The target was a VRR-NUC domain-containing protein from Oceanospirillales.

Target sequence: MRDREGSEQAAFFNWLRVRHPAVFDMAYHVPNGGSRKGGQKEGARLKAQGVKAGVPDICIAIPRGGYFGLYIEFKATPPHNAVVSVTQKAWLEKLASQGYKSVLCKGFDALKAEVEAYLSLPVTRALRE

Starting minibinder sequence: MAEINISPEQYEAIVRLHLAILRQALAFFVAGDEPYTAFESTANAMIGQLRLLGFPEEYIERLEAIRREGRRAERRARRRARRSGRSR

Predicted structure:
């Protein structure tokens, strides 16, 4: 069983560290249990216990374009199964309703392009009285 | 330039969402499902982000408390590994 999604995420963070080091300091992989070594059996156990966050995998914690930050649900490069769960869709919508840009990206190239487009947006400023 | 206002309701809603994410990250570390560095990176970036957006300190402190709990849990895990290392 291959962890293609994890490999592509690692490549993304390495690219970000080299190309955009200041952004890398404000970027993170959101823990979701995907790094566990238990594989399918451990995933089934957590699911049976009702643990299913659905939180997007990646956050760029930099405010741009009027957004507070960017959350990304990442799926491995097609043609791999790119199923988005009900809870994942709900999290993307919830974050969007609270002022984040929240998107689905399939594959490293899409992820890189989305991040570059986001970083090209103007800085978000909070108004003060 | 993109200018925004953040209402008291938004401060609370955003903090509650991020508290939920951070508590889950801590639970994954404690369960051995994710490394401490994943929890630490998440906590640091969240706190930095909310400070950048000018969140009042009382909201930041709620996340800081979870970060401190994670540091304590990591120290406990390190002490236990040093003693035995093998199943008990």
């Amino acid at each position: 069983m291959r962890d293609r999604e994890g490999s592509e995420q690692a490549a993304f963070f390495n690219w970000l560290r080299v190309r955009h080091p200041a952004v890398f300091d404000m970027a993170y992989h959101v823990p979701n249990g995907g790094s566990r070594k238990g594989g399918q059996k451990e995933g089934a156990r957590l699911k049976a216990q009702g643990v299913k966050a659905g939180v997007p995998d990646i956050c760029i914690a930099i405010p741009r374009g009027g957004y507070f930050g960017l959350y990304i649900e990442f799926k491995a490069t097609p043609p791999h199964n790119a199923v988005v769960s009900v809870t994942q869709k709900a999290w993307l919508e919830k974050l969007a309703s609270q002022g984040y840009k929240s998107v689905l990206c399939k594959g490293f190239d899409a992820l890189k392009a989305e991040v570059e487009a986001y970083l090209s947006l103007p800085v978000t400023r909070a108004l003060r009285e | 330039m993109a200018e925004i206002n953040i209402s008291p309701e938004q401060y609370e809603a955003i903090v509650r969402l991020h508290l939920a994410i951070l508590r889950q990250a801590l639970a994954f570390f404690v369960a051995g499902d994710e490394p401490y560095t994943a929890f630490e990176s998440t906590a640091n970036a969240m706190i930095g982000q909310l400070r950048l957006l000018g969140f009042p300190e009382e909201y930041i402190e709620r996340l800081e408390a979870i970060r401190r709990e994670g540091r304590r849990a990591e120290r406990r895990a390190r002490r236990r590994a040093r003693r035995s290392g093998r199943s008990r």

All structures and outcomes were computed rather than measured, with each effect judged by comparing predicted interfaces.

## Variant 1: Phe28Leu

Phe28Leu, in the binder's first helix, was predicted to leave binding about the same. Leucine reached the same target residues as phenylalanine: Pro31, Asn32, Gly33, Leu46 and Val51. This patch apparently accepted a hydrophobic side chain without requiring an aromatic ring. The starting design remained the baseline.

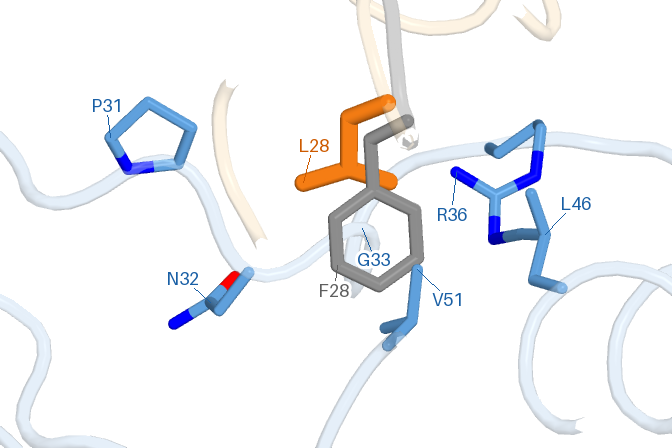
Phe28Leu, with the old side chain in gray, the new one in orange, and target residues including Pro31, Leu46 and Val51 in blue. Here and below, any dashes link polar atoms that lie close in one sampled model; some don't hold up in repeat predictions, and the text doesn't count them.

## Variant 2: Ile6Trp

Ile6Trp, in the loop after the binder's strand, was predicted to impair binding and was dropped. Isoleucine had rested against target Phe68, whereas the tryptophan variant could not be placed reliably. The indole may have been too bulky, but there were no dependable new contacts to confirm this.

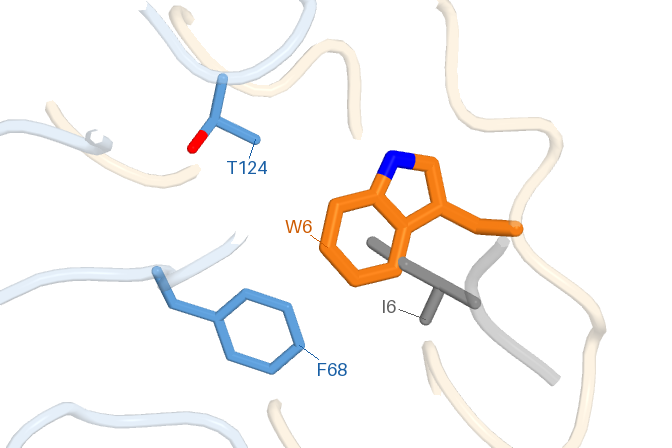
Ile6Trp beside target Phe68 and Thr124.

## Variant 3: Glu3Gln

The strand edit Glu3Gln made no appreciable difference to predicted affinity and was not kept. Both residues lay against target Leu127, suggesting that the negative charge mattered little to this contact.

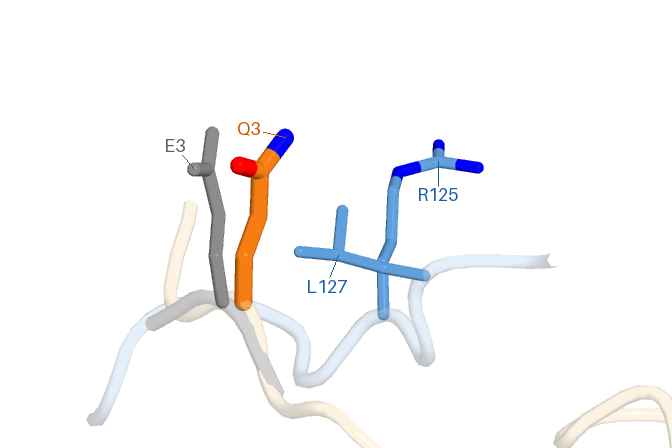
Glu3Gln with target Arg125 and Leu127.

## Variant 4: Ala2Ile and Gln24Arg

Together, Ala2Ile in the strand and Gln24Arg in the first helix were expected to enhance affinity, and both entered the baseline. Ile2 preserved the backbone hydrogen bonds to target Val123 and Arg125, while its larger side chain reached beyond Gly65 to Gly66 and Pro122. Arg24 kept glutamine's contact with target Val51 and added Ala53. Each edit extended its reach across the target, so this comparison could not apportion the credit.

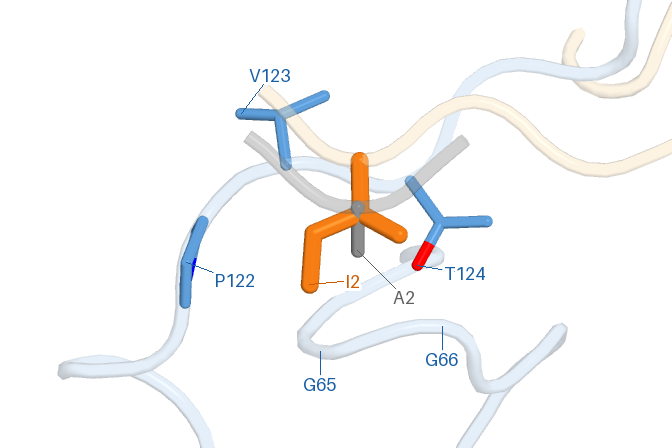
Ala2Ile among target Gly65, Gly66, Pro122, Val123 and Thr124.

## Variant 5: Ser41Arg

Ser41Arg, in the second helix, was predicted to improve binding and was carried forward. Serine had made no consistent contact with the target. Arginine lay against target Phe24 and formed hydrogen bonds to the backbone of Phe24 and Ala27. Its length probably brought hydrogen-bond donors to carbonyl groups that serine could not reach.

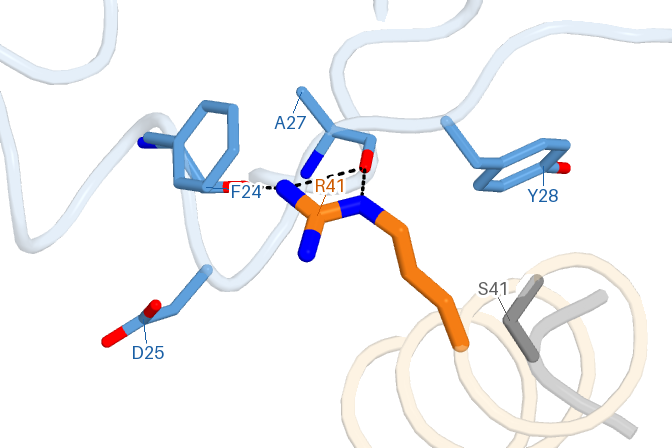
Ser41Arg with target Phe24, Asp25, Ala27 and Tyr28.

## Variant 6: Ala43Val

Ala43Val, also in the second helix, brought a predicted gain and joined the baseline. Neither residue made steady contact with the target, so direct interactions did not explain the result. Elsewhere, binder Ile4 gained contact with target Gly66, and binder Arg24 with target Pro31. Valine may have acted indirectly by adjusting the binder's internal packing.

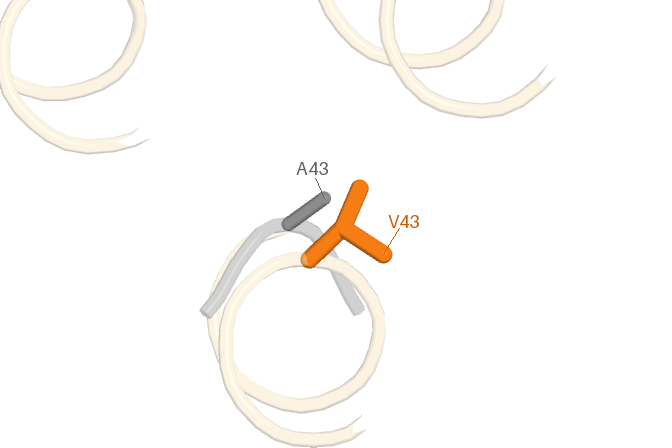
Ala43Val, with no target residue near enough to be drawn.

## Variant 7: Arg24Gln

With the reversion Arg24Gln, the design was predicted to bind worse, so arginine stayed. In the baseline, Arg24 touched target Pro31 and Val51 and donated a hydrogen bond to the Pro31 backbone. Glutamine retained Val51 but bonded to the backbone of target Lys52 instead. By isolating one of the earlier paired edits, this variant supported a contribution from Arg24, plausibly through its longer reach.

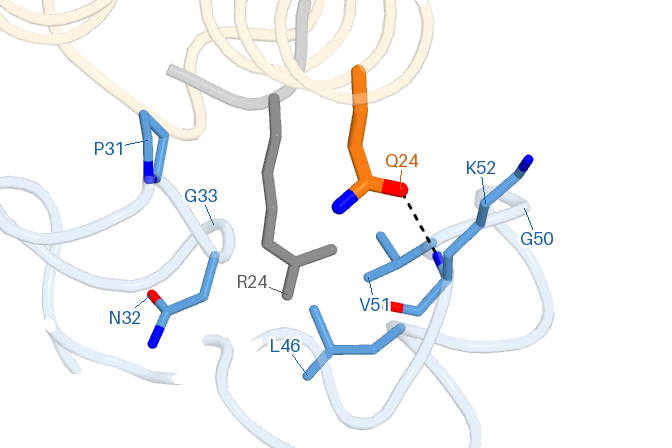
Arg24Gln amid target residues including Pro31, Val51 and Lys52.

## Variant 8: Ile4Tyr and Arg24Leu

Combining Ile4Tyr in the strand with Arg24Leu in the first helix produced a large predicted loss, and neither edit was kept. Tyr4 maintained the backbone pairing with target Arg125 and Leu127, but exchanged packing against Gly66 for packing against Arg125. Leu24 touched target Val51 and Val55, yet its nonpolar side chain could not replace the hydrogen bond to Pro31. Removing arginine probably contributed, as in the reversion, although tyrosine's share remained unknown.

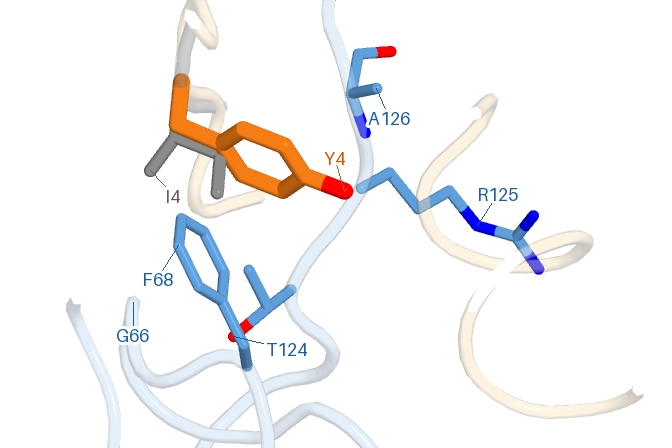
Ile4Tyr with target Gly66, Phe68, Thr124, Arg125 and Ala126.

## Variant 9: Gln10Thr

Gln10Thr, early in the first helix, was expected to reduce affinity sharply and was discarded. Glutamine had only grazed target Phe68 and Gln98, while threonine settled against Phe68, so the local contacts did not account for the loss. Farther away, binder Arg24 lost its hydrogen bond to target Pro31, and binder Ile21 left target Val30. Threonine is branched close to the backbone and generally suits helices less well, which may have disturbed this one.

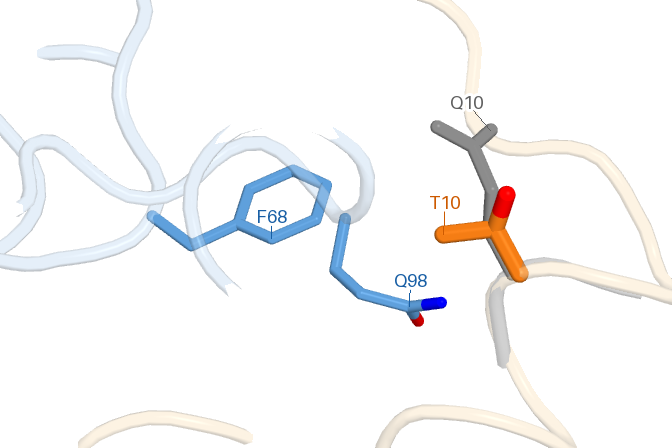
Gln10Thr near target Phe68 and Gln98.

## Variant 10: Asp33Glu

Asp33Glu, in the loop between the helices, was predicted to impair binding severely, leaving the baseline unchanged. Aspartate had rested against target Ser35 and formed a hydrogen bond with it. Glutamate merely skimmed the target from Gly33 to Arg36. Because the charge was conserved, the extra methylene group probably spoiled the local fit.

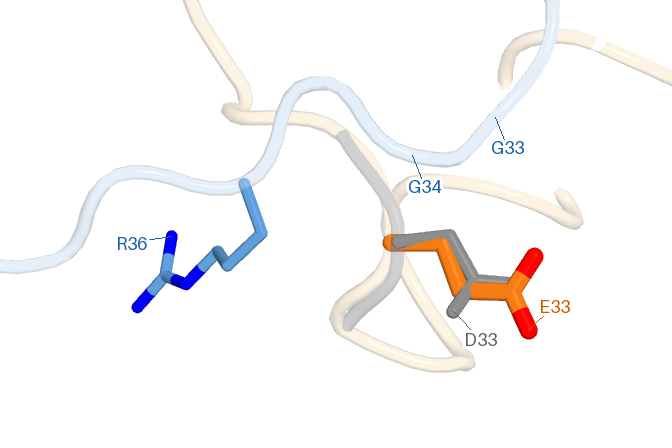
Asp33Glu near target Gly33, Gly34 and Arg36, with the old binder superimposed on the new pose.

## Variant 11: Arg41Trp

The variant carrying Arg41Trp in the second helix was predicted to bind far worse, and arginine was retained. Tryptophan still lay against target Phe24, but the hydrogen bonds to the backbone of Phe24 and Ala27 disappeared. Taken with the serine comparison, this suggested that the position needed well-placed donors and that bulk alone was insufficient.

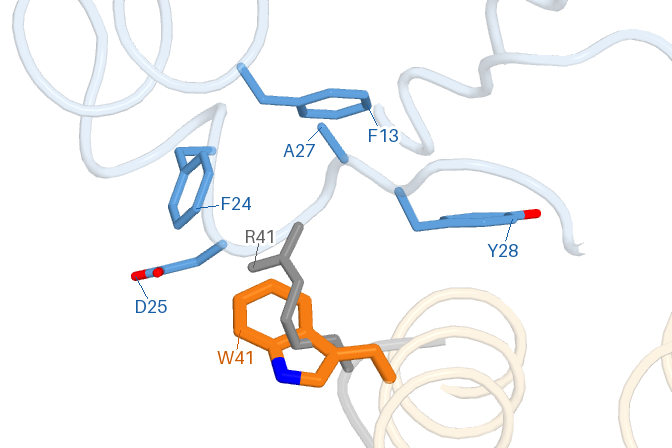
Arg41Trp with target residues including Phe13, Phe24 and Ala27.

## Variant 12: Ile2Thr and Ala31His

Ile2Thr in the strand and Ala31His in the first helix together left predicted binding essentially unchanged, and were not adopted. Thr2 lost target Pro122 but kept the backbone bonds to Val123 and Arg125. His31 touched target Gly38, whereas alanine had touched Glu42. Both edits may have been tolerated, or their effects may have cancelled.

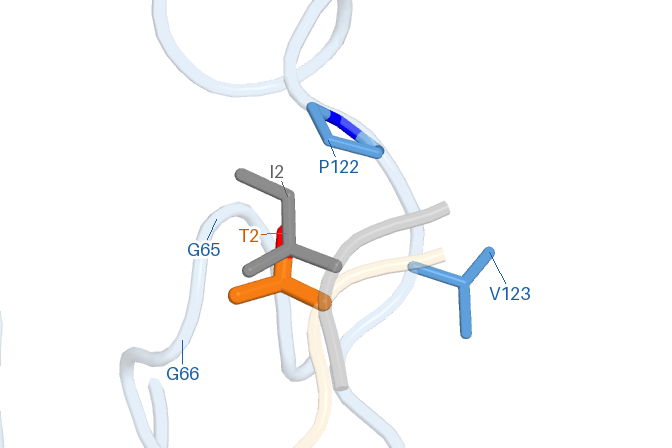
Ile2Thr beside target Gly65, Gly66, Pro122 and Val123.

## Variant 13: Leu17Phe

Leu17Phe, in the first helix, was expected to have little effect on affinity, so leucine stayed. Phenylalanine kept the contacts with target Tyr71 and Trp91 and added Val55 and Leu95. However, binder Ile21 lost contact with target Val30, which may have offset the wider hydrophobic coverage.

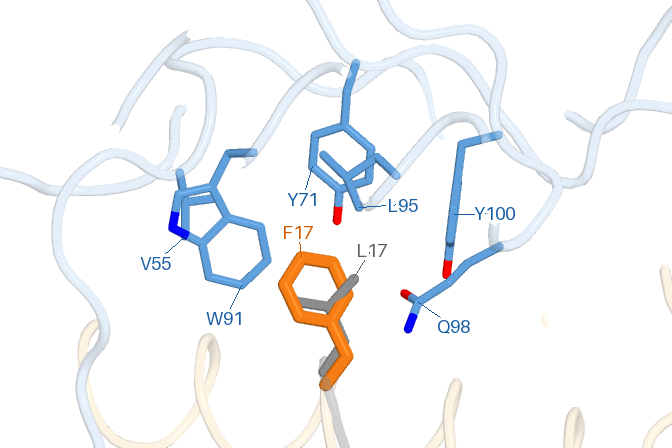
Leu17Phe among target residues including Val55, Tyr71, Trp91 and Leu95.

## Variant 14: Tyr11Arg

Tyr11Arg, in the first helix, was predicted to improve binding and became part of the baseline. Tyrosine had brushed target Arg128, and arginine made similarly marginal contact with Ala126. Binder Phe28 gained contact with target Asn32, but other interactions were lost, so the contacts offered no clear explanation.

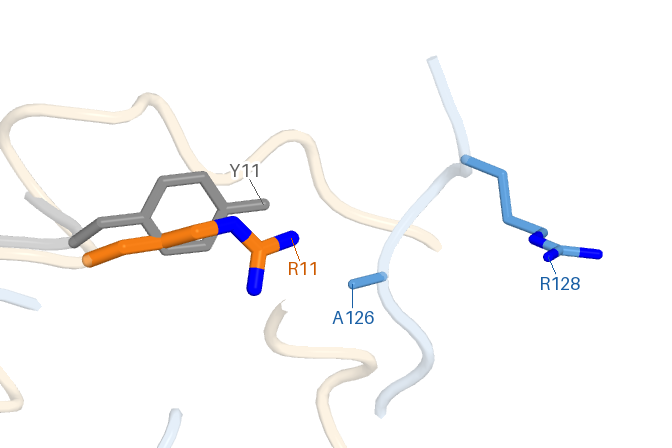
Tyr11Arg near target Ala126 and Arg128.

## Variant 15: Glu3Val and Ala45Gly

Pairing Glu3Val in the strand with Ala45Gly in the second helix gave a predicted loss, and both were dropped. Val3 preserved the contact with target Leu127. Ala45 had sat against target Met26 and Tyr28, whereas glycine scarcely reached Tyr28, and the binder shifted on the target. Losing the methyl group could have weakened both packing and the helix, but neither edit was tested alone.

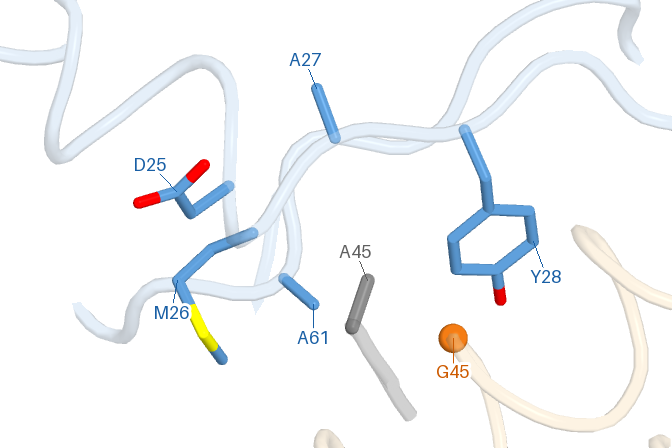
Ala45Gly with target residues including Met26, Tyr28 and Ala61.

## Variant 16: Phe28Met

Phe28Met, in the first helix, was predicted to be neutral for binding and was not kept. Methionine retained target Pro31 but gave up Asn32. As with leucine, a nonpolar side chain against Pro31 seemed sufficient.

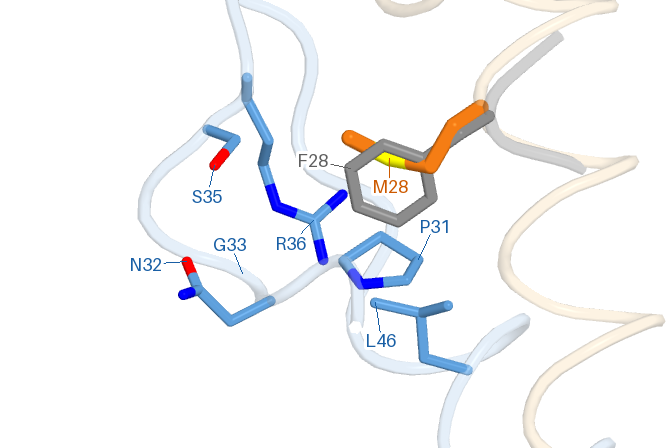
Phe28Met near target residues including Pro31, Asn32 and Leu46.

## The resulting design

The best design was variant 14, which combined Ala2Ile, Tyr11Arg, Gln24Arg, Ser41Arg and Ala43Val and was predicted to bind far better than the starting design.

Final sequence: MIEINISPEQREAIVRLHLAILRRALAFFVAGDEPYTAFERTVNAMIGQLRLLGFPEEYIERLEAIRREGRRAERRARRRARRSGRSR

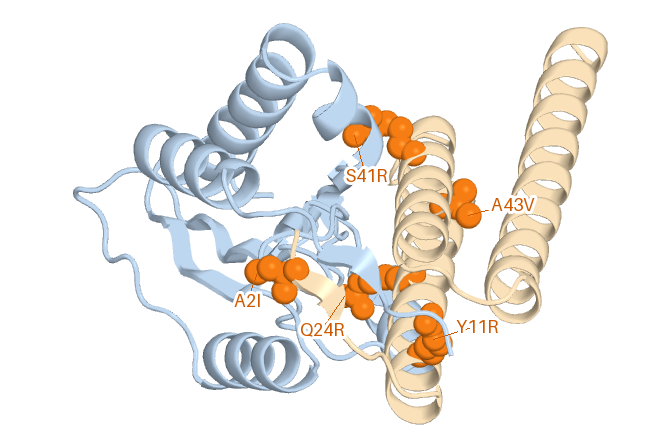
The final complex, with the target in pale blue, the binder in pale orange, and side chains that differ from the start as orange spheres.

The predictions favored a binder that combined hydrogen bonds to the target's backbone with hydrophobic packing. In the confidently modelled final interface, binder Ile2 and Ile4 paired with the backbone of target Val123, Arg125 and Leu127. Binder Ile4, Ile6, Ile14 and Leu53 gathered around target Phe68, while binder Thr42, Ala45 and Met46 covered target Tyr28.

The clearest preferences were for long hydrogen-bond donors: binder Arg24 reaching the backbone of target Pro31 and Val51, and binder Arg41 reaching that of target Phe24 and Ala27. The predictions also favored the short Asp33 and, for less evident reasons, Gln10, Arg11 and Val43 in the binder. Its positions 17 and 28 accepted other hydrophobic residues, and position 3 did not need a charge.

The edits to avoid, according to the predictions, were tryptophan at binder position 6 or 41, threonine at 10, glutamine at 24 and glutamate at 33. Tyr4 with Leu24, and Val3 with Gly45, were disfavored as pairs, with their individual effects unresolved.